# Side-chain preferences of a nanobody against a DUF4242 protein

## The starting design and its site

The starting design is a nanobody of 117 residues that sits with all three complementarity-determining regions (CDRs) against a DUF4242 domain-containing protein from the TACK group of archaea.

Target sequence: MSKFLVVHVMPTPMTAEEAGYIGQKVKAMLTADAYWVKSWAQLNEDGKIVRILCEWNAVDEDAIRKVLDKLPDVPVEGIYPMKVVDSEDFR

Starting nanobody sequence: QLQLVESGGGLVQAGGSMRLSCAASGFTYALVMGWHRQAPGKQRELVAKIWIGFTKYDDSVKGRFTISRDNTKNTVYLQMNSLKVEDTAVYYCAATTYEGGEFDTYWGQGTQVTVSS

Residues are numbered sequentially along each chain, without an antibody numbering scheme. All structures and effects come from a model that predicts structure, and real binding may differ.

In CDR1, Tyr29 lies against target Pro72 and hydrogen-bonds to target Asp73, Leu31 meets target Asp73 and Pro75, and Val32 rests on target Pro11. In CDR2, Trp51 lies among target Met10, Pro11, Met14 and Ile22 and hydrogen-bonds to the backbone of target Asp73. Its neighbours Ile52 and Phe54 reach the target helix bearing Glu18, Tyr21 and Ile22. The binder's Lys49 hydrogen-bonds to target Thr12, while its Lys56 sits near the like charge of target Lys48. From CDR3, Tyr98 and Phe103 together cover target Val9 to Pro11, Pro75 and Glu77.

Each trial makes one or more replacements in the best nanobody so far, the incumbent, and is compared with it.

## The target helix and its neighbouring loops

Trial 1 makes the CDR2 replacement Gly53Val, and predicted binding is improved. Glycine has no lasting contact with the target, whereas valine lies against target Tyr21. Within the binder, Ile52 gives up that tyrosine, Phe54 gains target Ile22, and Phe103 loses target Met10. Covering an aromatic ring with a small hydrophobic side chain plausibly supplies the benefit, and Val53 is carried forward.

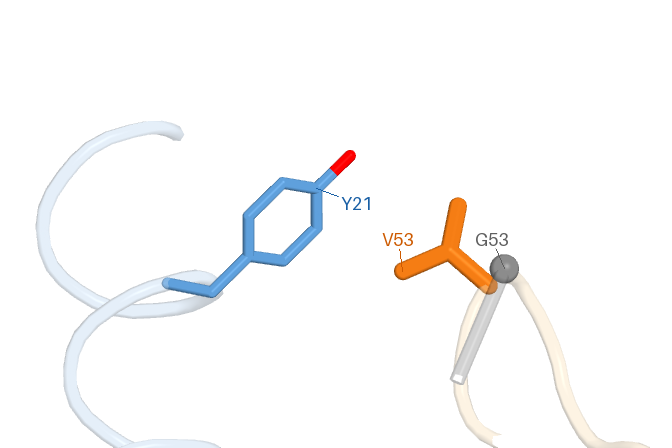
Gly53Val beside target Tyr21, with the old side chain in gray, the new one in orange and the target in blue. In every panel, a dashed line is a polar contact in that particular model; the discussion ignores those that don't recur across predictions.

With Val32Asp in CDR1, trial 2 sends computed binding sharply down. Valine rests on target Pro11, but the aspartate variant cannot be placed reliably on the target. A likely reason is that a carboxylate would have to shed water against a proline ring that offers it no polar partner. Val32 stays.

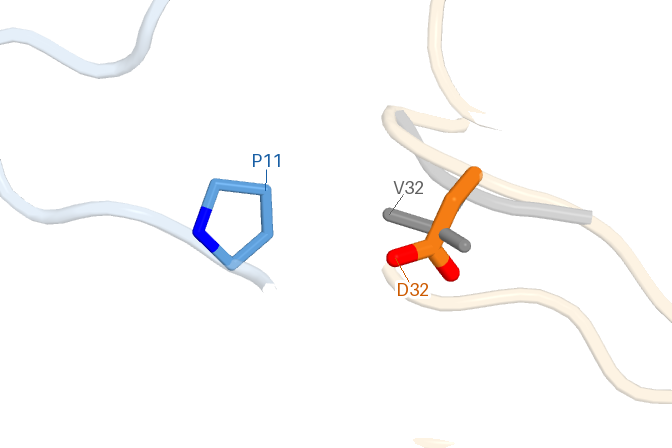
Val32Asp near target Pro11, with the variant laid onto the earlier design's pose.

Trial 3 combines Tyr29Trp in CDR1 with Tyr98Leu and Phe103Leu in CDR3, and predicted affinity is much lower. In the incumbent, Tyr29 hydrogen-bonds to target Asp73, Tyr98 lies on target Pro75, and Phe103 spans target Val9, Pro11 and Pro75. The model finds no convincing arrangement for the variant. Aromatic rings often stack well on proline, so the leucines may be poor substitutes, but no single replacement can be blamed. None is kept.

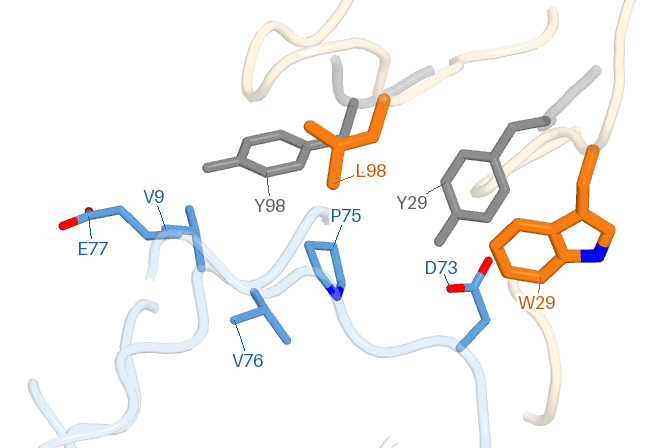
Tyr98Leu and Tyr29Trp laid onto the earlier design's pose, with target Val9, Asp73, Pro75 and Glu77.

In trial 4, Ile52Glu makes the nanobody far less likely to bind, by the model. The CDR2 isoleucine contacts target Pro72 and Asp73. Glutamate forms a salt bridge with target Lys25, yet it also presses a negative charge against Asp73. Repulsion and the loss of nonpolar surface appear to outweigh the new ion pair, and isoleucine is retained.

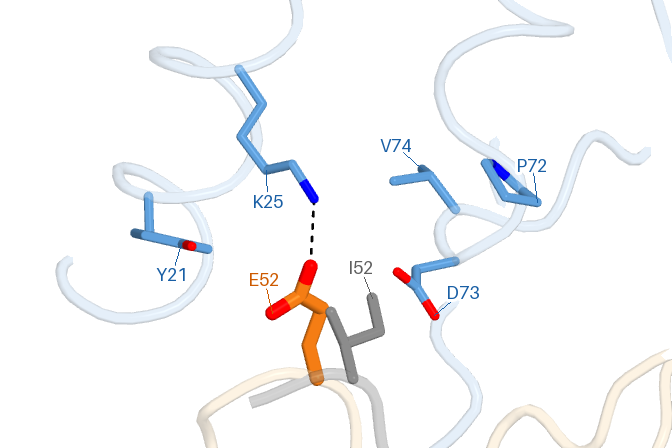
Ile52Glu among target Tyr21, Lys25, Pro72, Asp73 and Val74.

Trial 5 tests Trp51Tyr, also in CDR2, and predicted binding is greatly reduced. The incumbent's tryptophan touches target Pro11, Thr12, Met14 and Val74 while hydrogen-bonding to the backbone of target Asp73. With tyrosine, the placement of the binder becomes uncertain. The smaller ring probably cannot bridge both target loops as the indole does, and the incumbent stands.

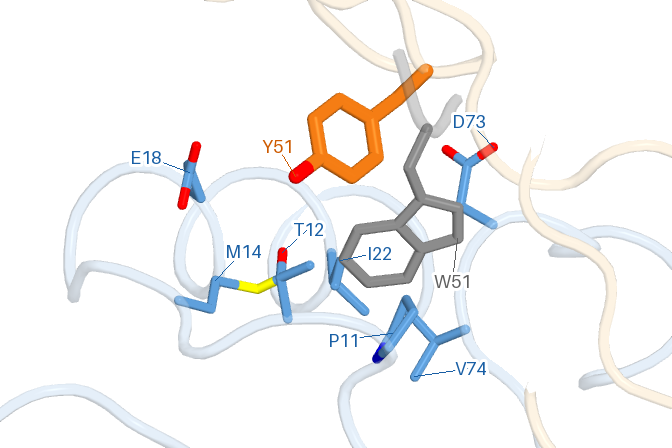
Trp51Tyr with target Pro11, Thr12, Met14, Asp73 and Val74.

## The rim of the site and its aromatic contacts

Trial 6 introduces Thr28Ile in CDR1 together with Thr96Ile and Asp104Tyr in CDR3, and computed binding goes up. None of the original residues holds a steady contact, and of the new ones only Ile96 reaches the target, just grazing Pro11. Elsewhere, binder Tyr29 regains target Pro72 and binder Phe103 regains target Met10. The more hydrophobic side chains may help to position the binder's loops, although the contacts neither establish this nor single out one replacement. All three enter the incumbent.

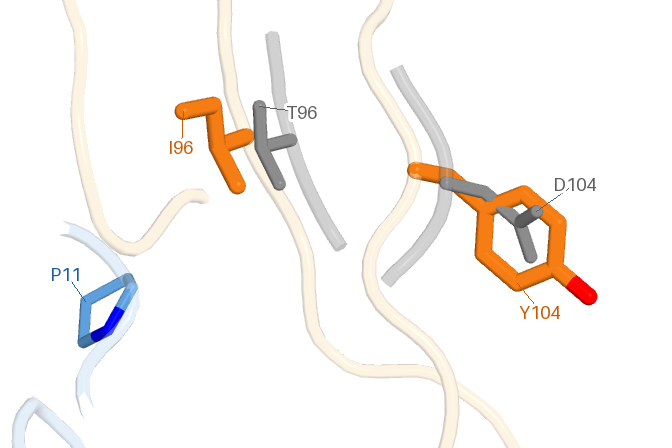
Thr96Ile and Asp104Tyr, shown with target Pro11.

Tyr98Arg, in trial 7, gives a much lower predicted affinity. The CDR3 tyrosine spreads over target Val9, Pro75 and Glu77, whereas arginine keeps only Pro75 and forms no salt bridge with the glutamate. Binder Val32 gains target Thr12, and binder Tyr29 loses target Pro72. This patch seems to suit a flat ring better than a flexible charged chain, so Tyr98 remains.

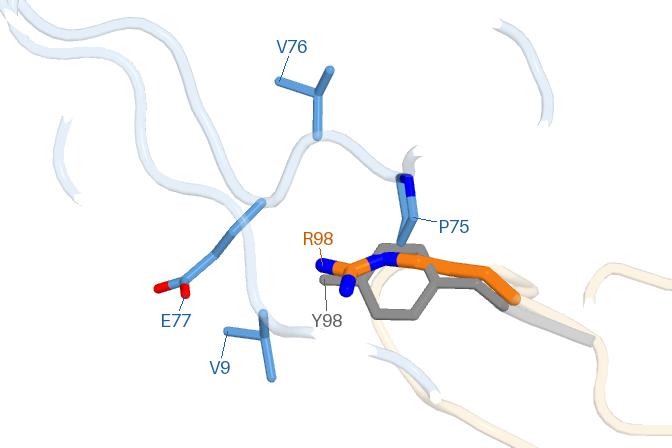
Tyr98Arg beside target Val9, Pro75, Val76 and Glu77.

Trial 8 makes the CDR2 replacement Phe54His, and computed binding falls steeply. Phenylalanine lies along the target helix on Glu18, Tyr21 and Ile22, and histidine keeps the glutamate and tyrosine but loses the isoleucine. Its smaller, more polar ring is presumably a poor match for this largely nonpolar surface. The incumbent keeps Phe54.

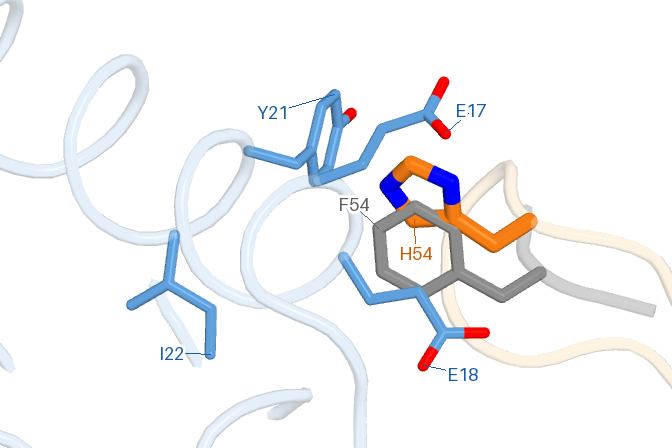
Phe54His against target Glu17, Glu18, Tyr21 and Ile22.

After Ala30Val in trial 9, predicted binding is essentially unchanged. Neither residue at this CDR1 position makes a persistent contact, so the added hydrophobic bulk apparently has no target surface to cover. The replacement is not carried forward.

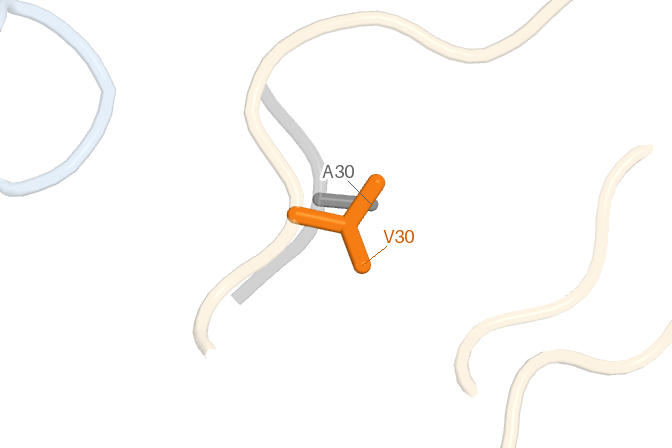
Ala30Val, with no target residue close enough to be drawn.

Trial 10 changes the adjacent position with Tyr29Arg, and predicted affinity is higher. Tyrosine lies against target Pro72 and Asp73 and hydrogen-bonds to the latter. Arginine preserves the proline contact and forms a salt bridge with the aspartate. The gain probably comes from matching the target's charge while retaining a long side chain that can rest on the proline. Arg29 joins the incumbent.

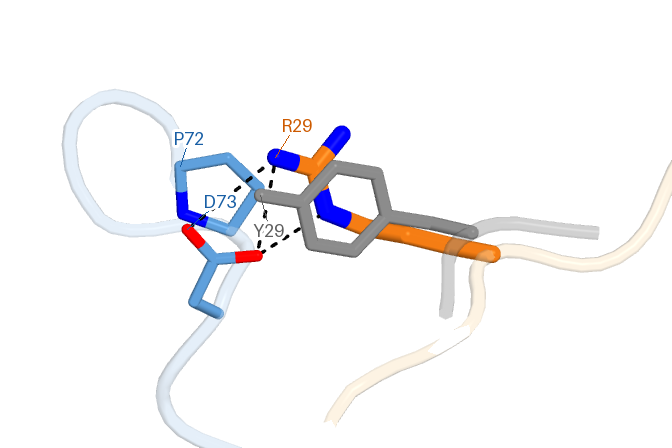
Tyr29Arg beside target Pro72 and Asp73.

## The CDR2 face and the loop around target Asp73

In trial 11, Trp51Ile leaves predicted binding greatly reduced. Tryptophan here covers target Met10, Pro11, Thr12 and Met14 and bonds to the backbone of target Asp73, while the variant has no well-defined position on the target. Isoleucine lacks both the broad ring and the side-chain hydrogen-bond donor. Taken with the tyrosine result, this suggests that neither hydrophobicity nor aromaticity alone is enough, and Trp51 is kept.

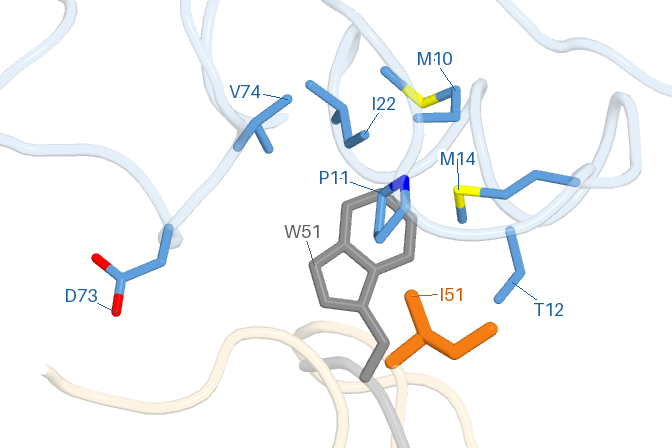
Trp51Ile among target Met10, Pro11, Thr12, Met14 and Asp73.

Trial 12 applies Phe54Ala, and computed binding goes down. Alanine still touches target Glu18 but no longer reaches target Tyr21 or Ile22. Binder Ile52 picks up the tyrosine, which evidently does not make up for the missing ring, and the variant is set aside. The penalty is milder than with histidine, hinting that a polar group here costs more than an empty space.

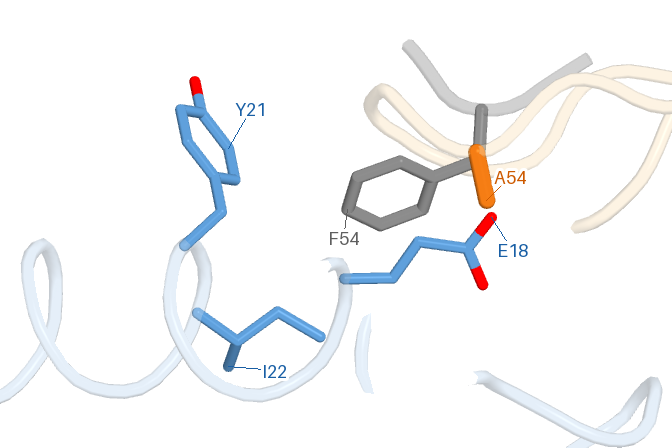
Phe54Ala with target Glu18, Tyr21 and Ile22.

Arg29Pro in CDR1 and Glu99Val and Glu102Arg in CDR3 come together in trial 13, giving a design that is less likely to bind, by the model. Proline loses both the salt bridge to target Asp73 and the contact with target Pro72. Binder positions 99 and 102 have no stable contact before or after. Loss of Arg29 is the most visible explanation, but the trial does not separate it from the change in CDR3 charge. The incumbent is retained.

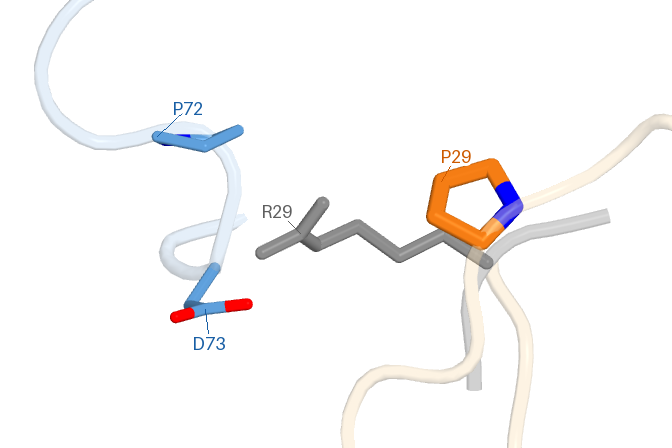
Arg29Pro near target Pro72 and Asp73.

Trial 14 alters CDR2 with Trp51Tyr, Ile52Val and Phe54Leu, and predicted affinity is far lower. In the incumbent, Trp51 bridges the target loops, Ile52 touches target Ile22 and Asp73, and Phe54 covers the helix. With all of them made smaller, the model cannot settle on a bound arrangement. Trp51Tyr was already very damaging alone, so this rejected variant says little about valine at position 52.

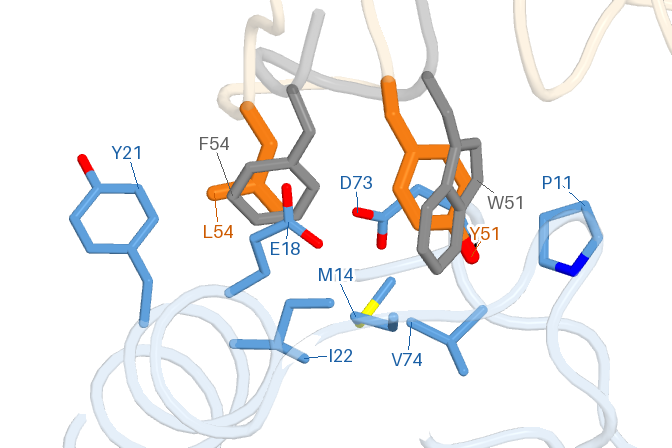
Trp51Tyr and Phe54Leu with target Pro11, Met14, Glu18, Tyr21, Ile22 and Asp73.

Under Trp51Val, Phe54Tyr and Tyr98Glu, in trial 15, computed binding drops a long way. No reliable complex emerges, so the new contacts are unknown. The replacements remove the indole that bonds to the backbone of target Asp73, add a hydroxyl to the ring on the helix, and put a charge where Tyr98 covers target Val9 and Pro75. Earlier results make positions 51 and 98 plausible causes, while the effect of Tyr54 is unresolved. None is adopted.

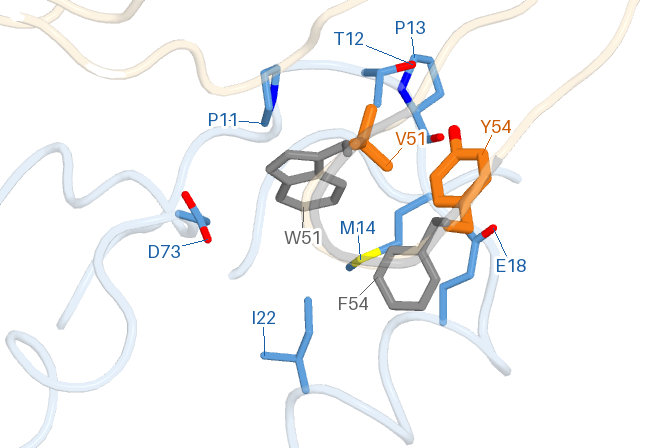
Trp51Val and Phe54Tyr laid onto the earlier design's pose, with target Pro11, Met14, Glu18, Ile22 and Asp73.

Trial 16 repeats Phe54His, now in the incumbent carrying Arg29, and predicted binding is again strongly reduced. Histidine touches target Glu18 and hydrogen-bonds to its backbone, but loses target Tyr21 and Ile22, while binder Ile52 takes up the tyrosine. A new hydrogen bond seems a poor exchange for nonpolar coverage of the helix, and phenylalanine stays.

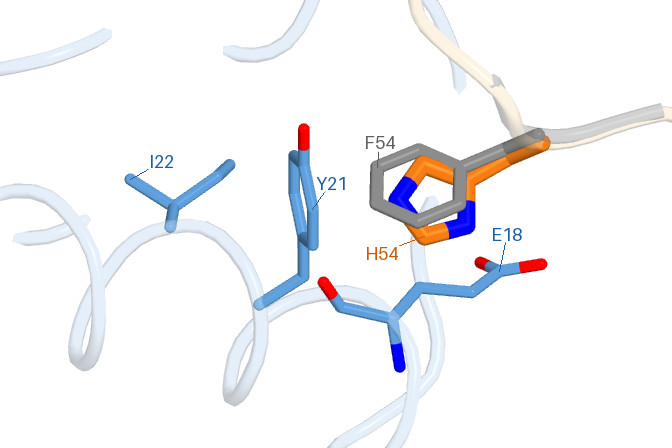
Phe54His beside target Glu18, Tyr21 and Ile22.

With Ile52Arg, the design in trial 17 is, by the model, much less likely to bind. Isoleucine contacts target Ile22 and Asp73, whereas arginine leaves Ile22, touches target Val74 and forms a salt bridge with Asp73. Binder Arg29 meanwhile loses its own bridge to that aspartate. Binder Trp51 also trades target Thr12 for Val74, and binder Phe54 gains target Met14. The arginines appear to compete for one partner, so a hydrophobic contact is surrendered with no net gain in ion pairing. Ile52 is kept.

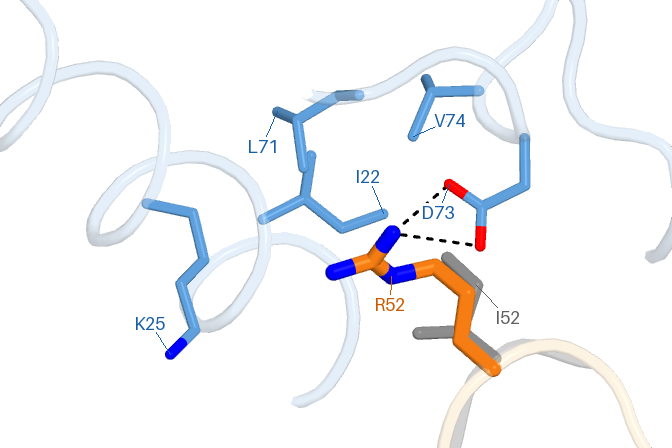
Ile52Arg among target Ile22, Lys25, Leu71, Asp73 and Val74.

Trial 18 tests Phe54Leu alone, and predicted affinity is lower. Like alanine, leucine retains target Glu18 but loses target Tyr21 and Ile22, and binder Trp51 shifts from target Thr12 to Val74. Although hydrophobic, the branched side chain seems to lack the reach and flat face of the phenyl ring. The incumbent is unaltered.

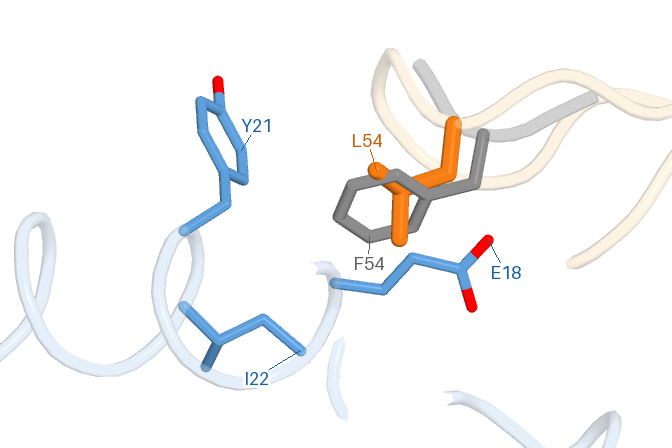
Phe54Leu against target Glu18, Tyr21 and Ile22.

In trial 19, the CDR1 replacement Leu31Pro brings computed binding down. Leucine spans target Pro11, Asp73 and Pro75, while proline touches only the aspartate, which binder Ile52 no longer contacts. Proline is probably too compact to link the target loops and may also constrain the CDR1 backbone. Leu31 is retained.

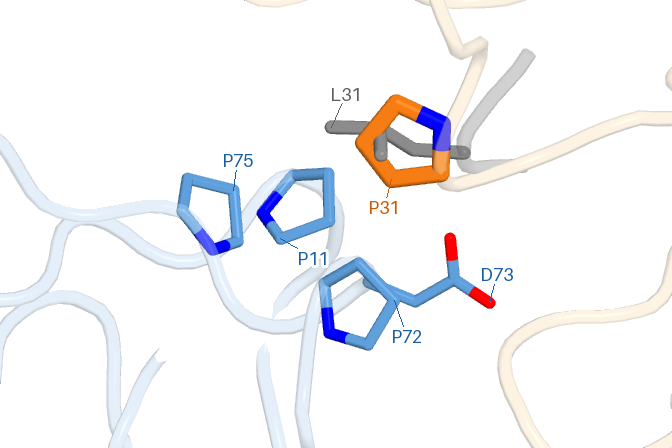
Leu31Pro with target Pro11, Pro72, Asp73 and Pro75.

## The interface as a whole

The best design is the incumbent established in trial 10, which differs from the start by Thr28Ile, Tyr29Arg, Gly53Val, Thr96Ile and Asp104Tyr. Its predicted binding is greatly improved over that of the starting design, and its interface is modelled with confidence.

Final nanobody sequence: QLQLVESGGGLVQAGGSMRLSCAASGFIRALVMGWHRQAPGKQRELVAKIWIVFTKYDDSVKGRFTISRDNTKNTVYLQMNSLKVEDTAVYYCAAITYEGGEFYTYWGQGTQVTVSS

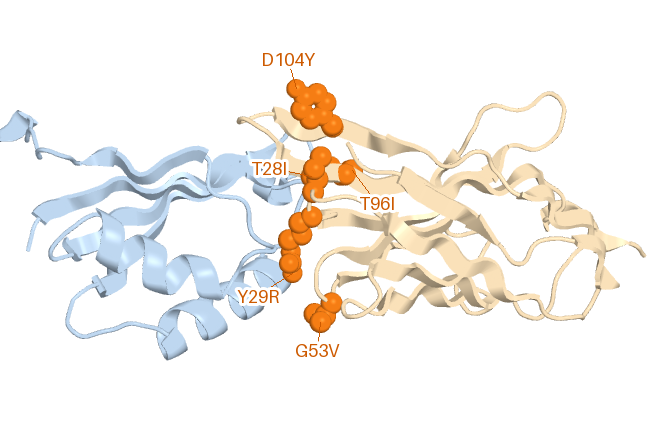
The whole final complex, with the target in pale blue, the binder in pale orange and the side chains that differ from the start as orange spheres.

The predictions favor a binder that covers the target's proline-bearing loops and adjoining helix with well-fitted nonpolar side chains. At the centre they favor tryptophan at binder position 51, where it joins broad packing to a hydrogen bond with the target backbone. Along the helix, the preferred binder residues are Ile52, Val53 and Phe54. Over target Val9, Pro11 and Pro75, they are the aliphatic Leu31 and Val32 and the aromatic Tyr98 and Phe103, although the last is never varied alone. Added charge is favored at position 29, where arginine pairs with target Asp73, while binder Ile28, Ile96 and Tyr104 are supported only as a group.

The predictions disfavor smaller side chains at binder positions 51 and 54, histidine at 54, proline at 31 and possibly at 29, and the charged residues tried at 32, 52 and 98. On this surface, a new salt bridge or hydrogen bond is expected to help when the surrounding nonpolar packing survives, and is unlikely to compensate for its loss.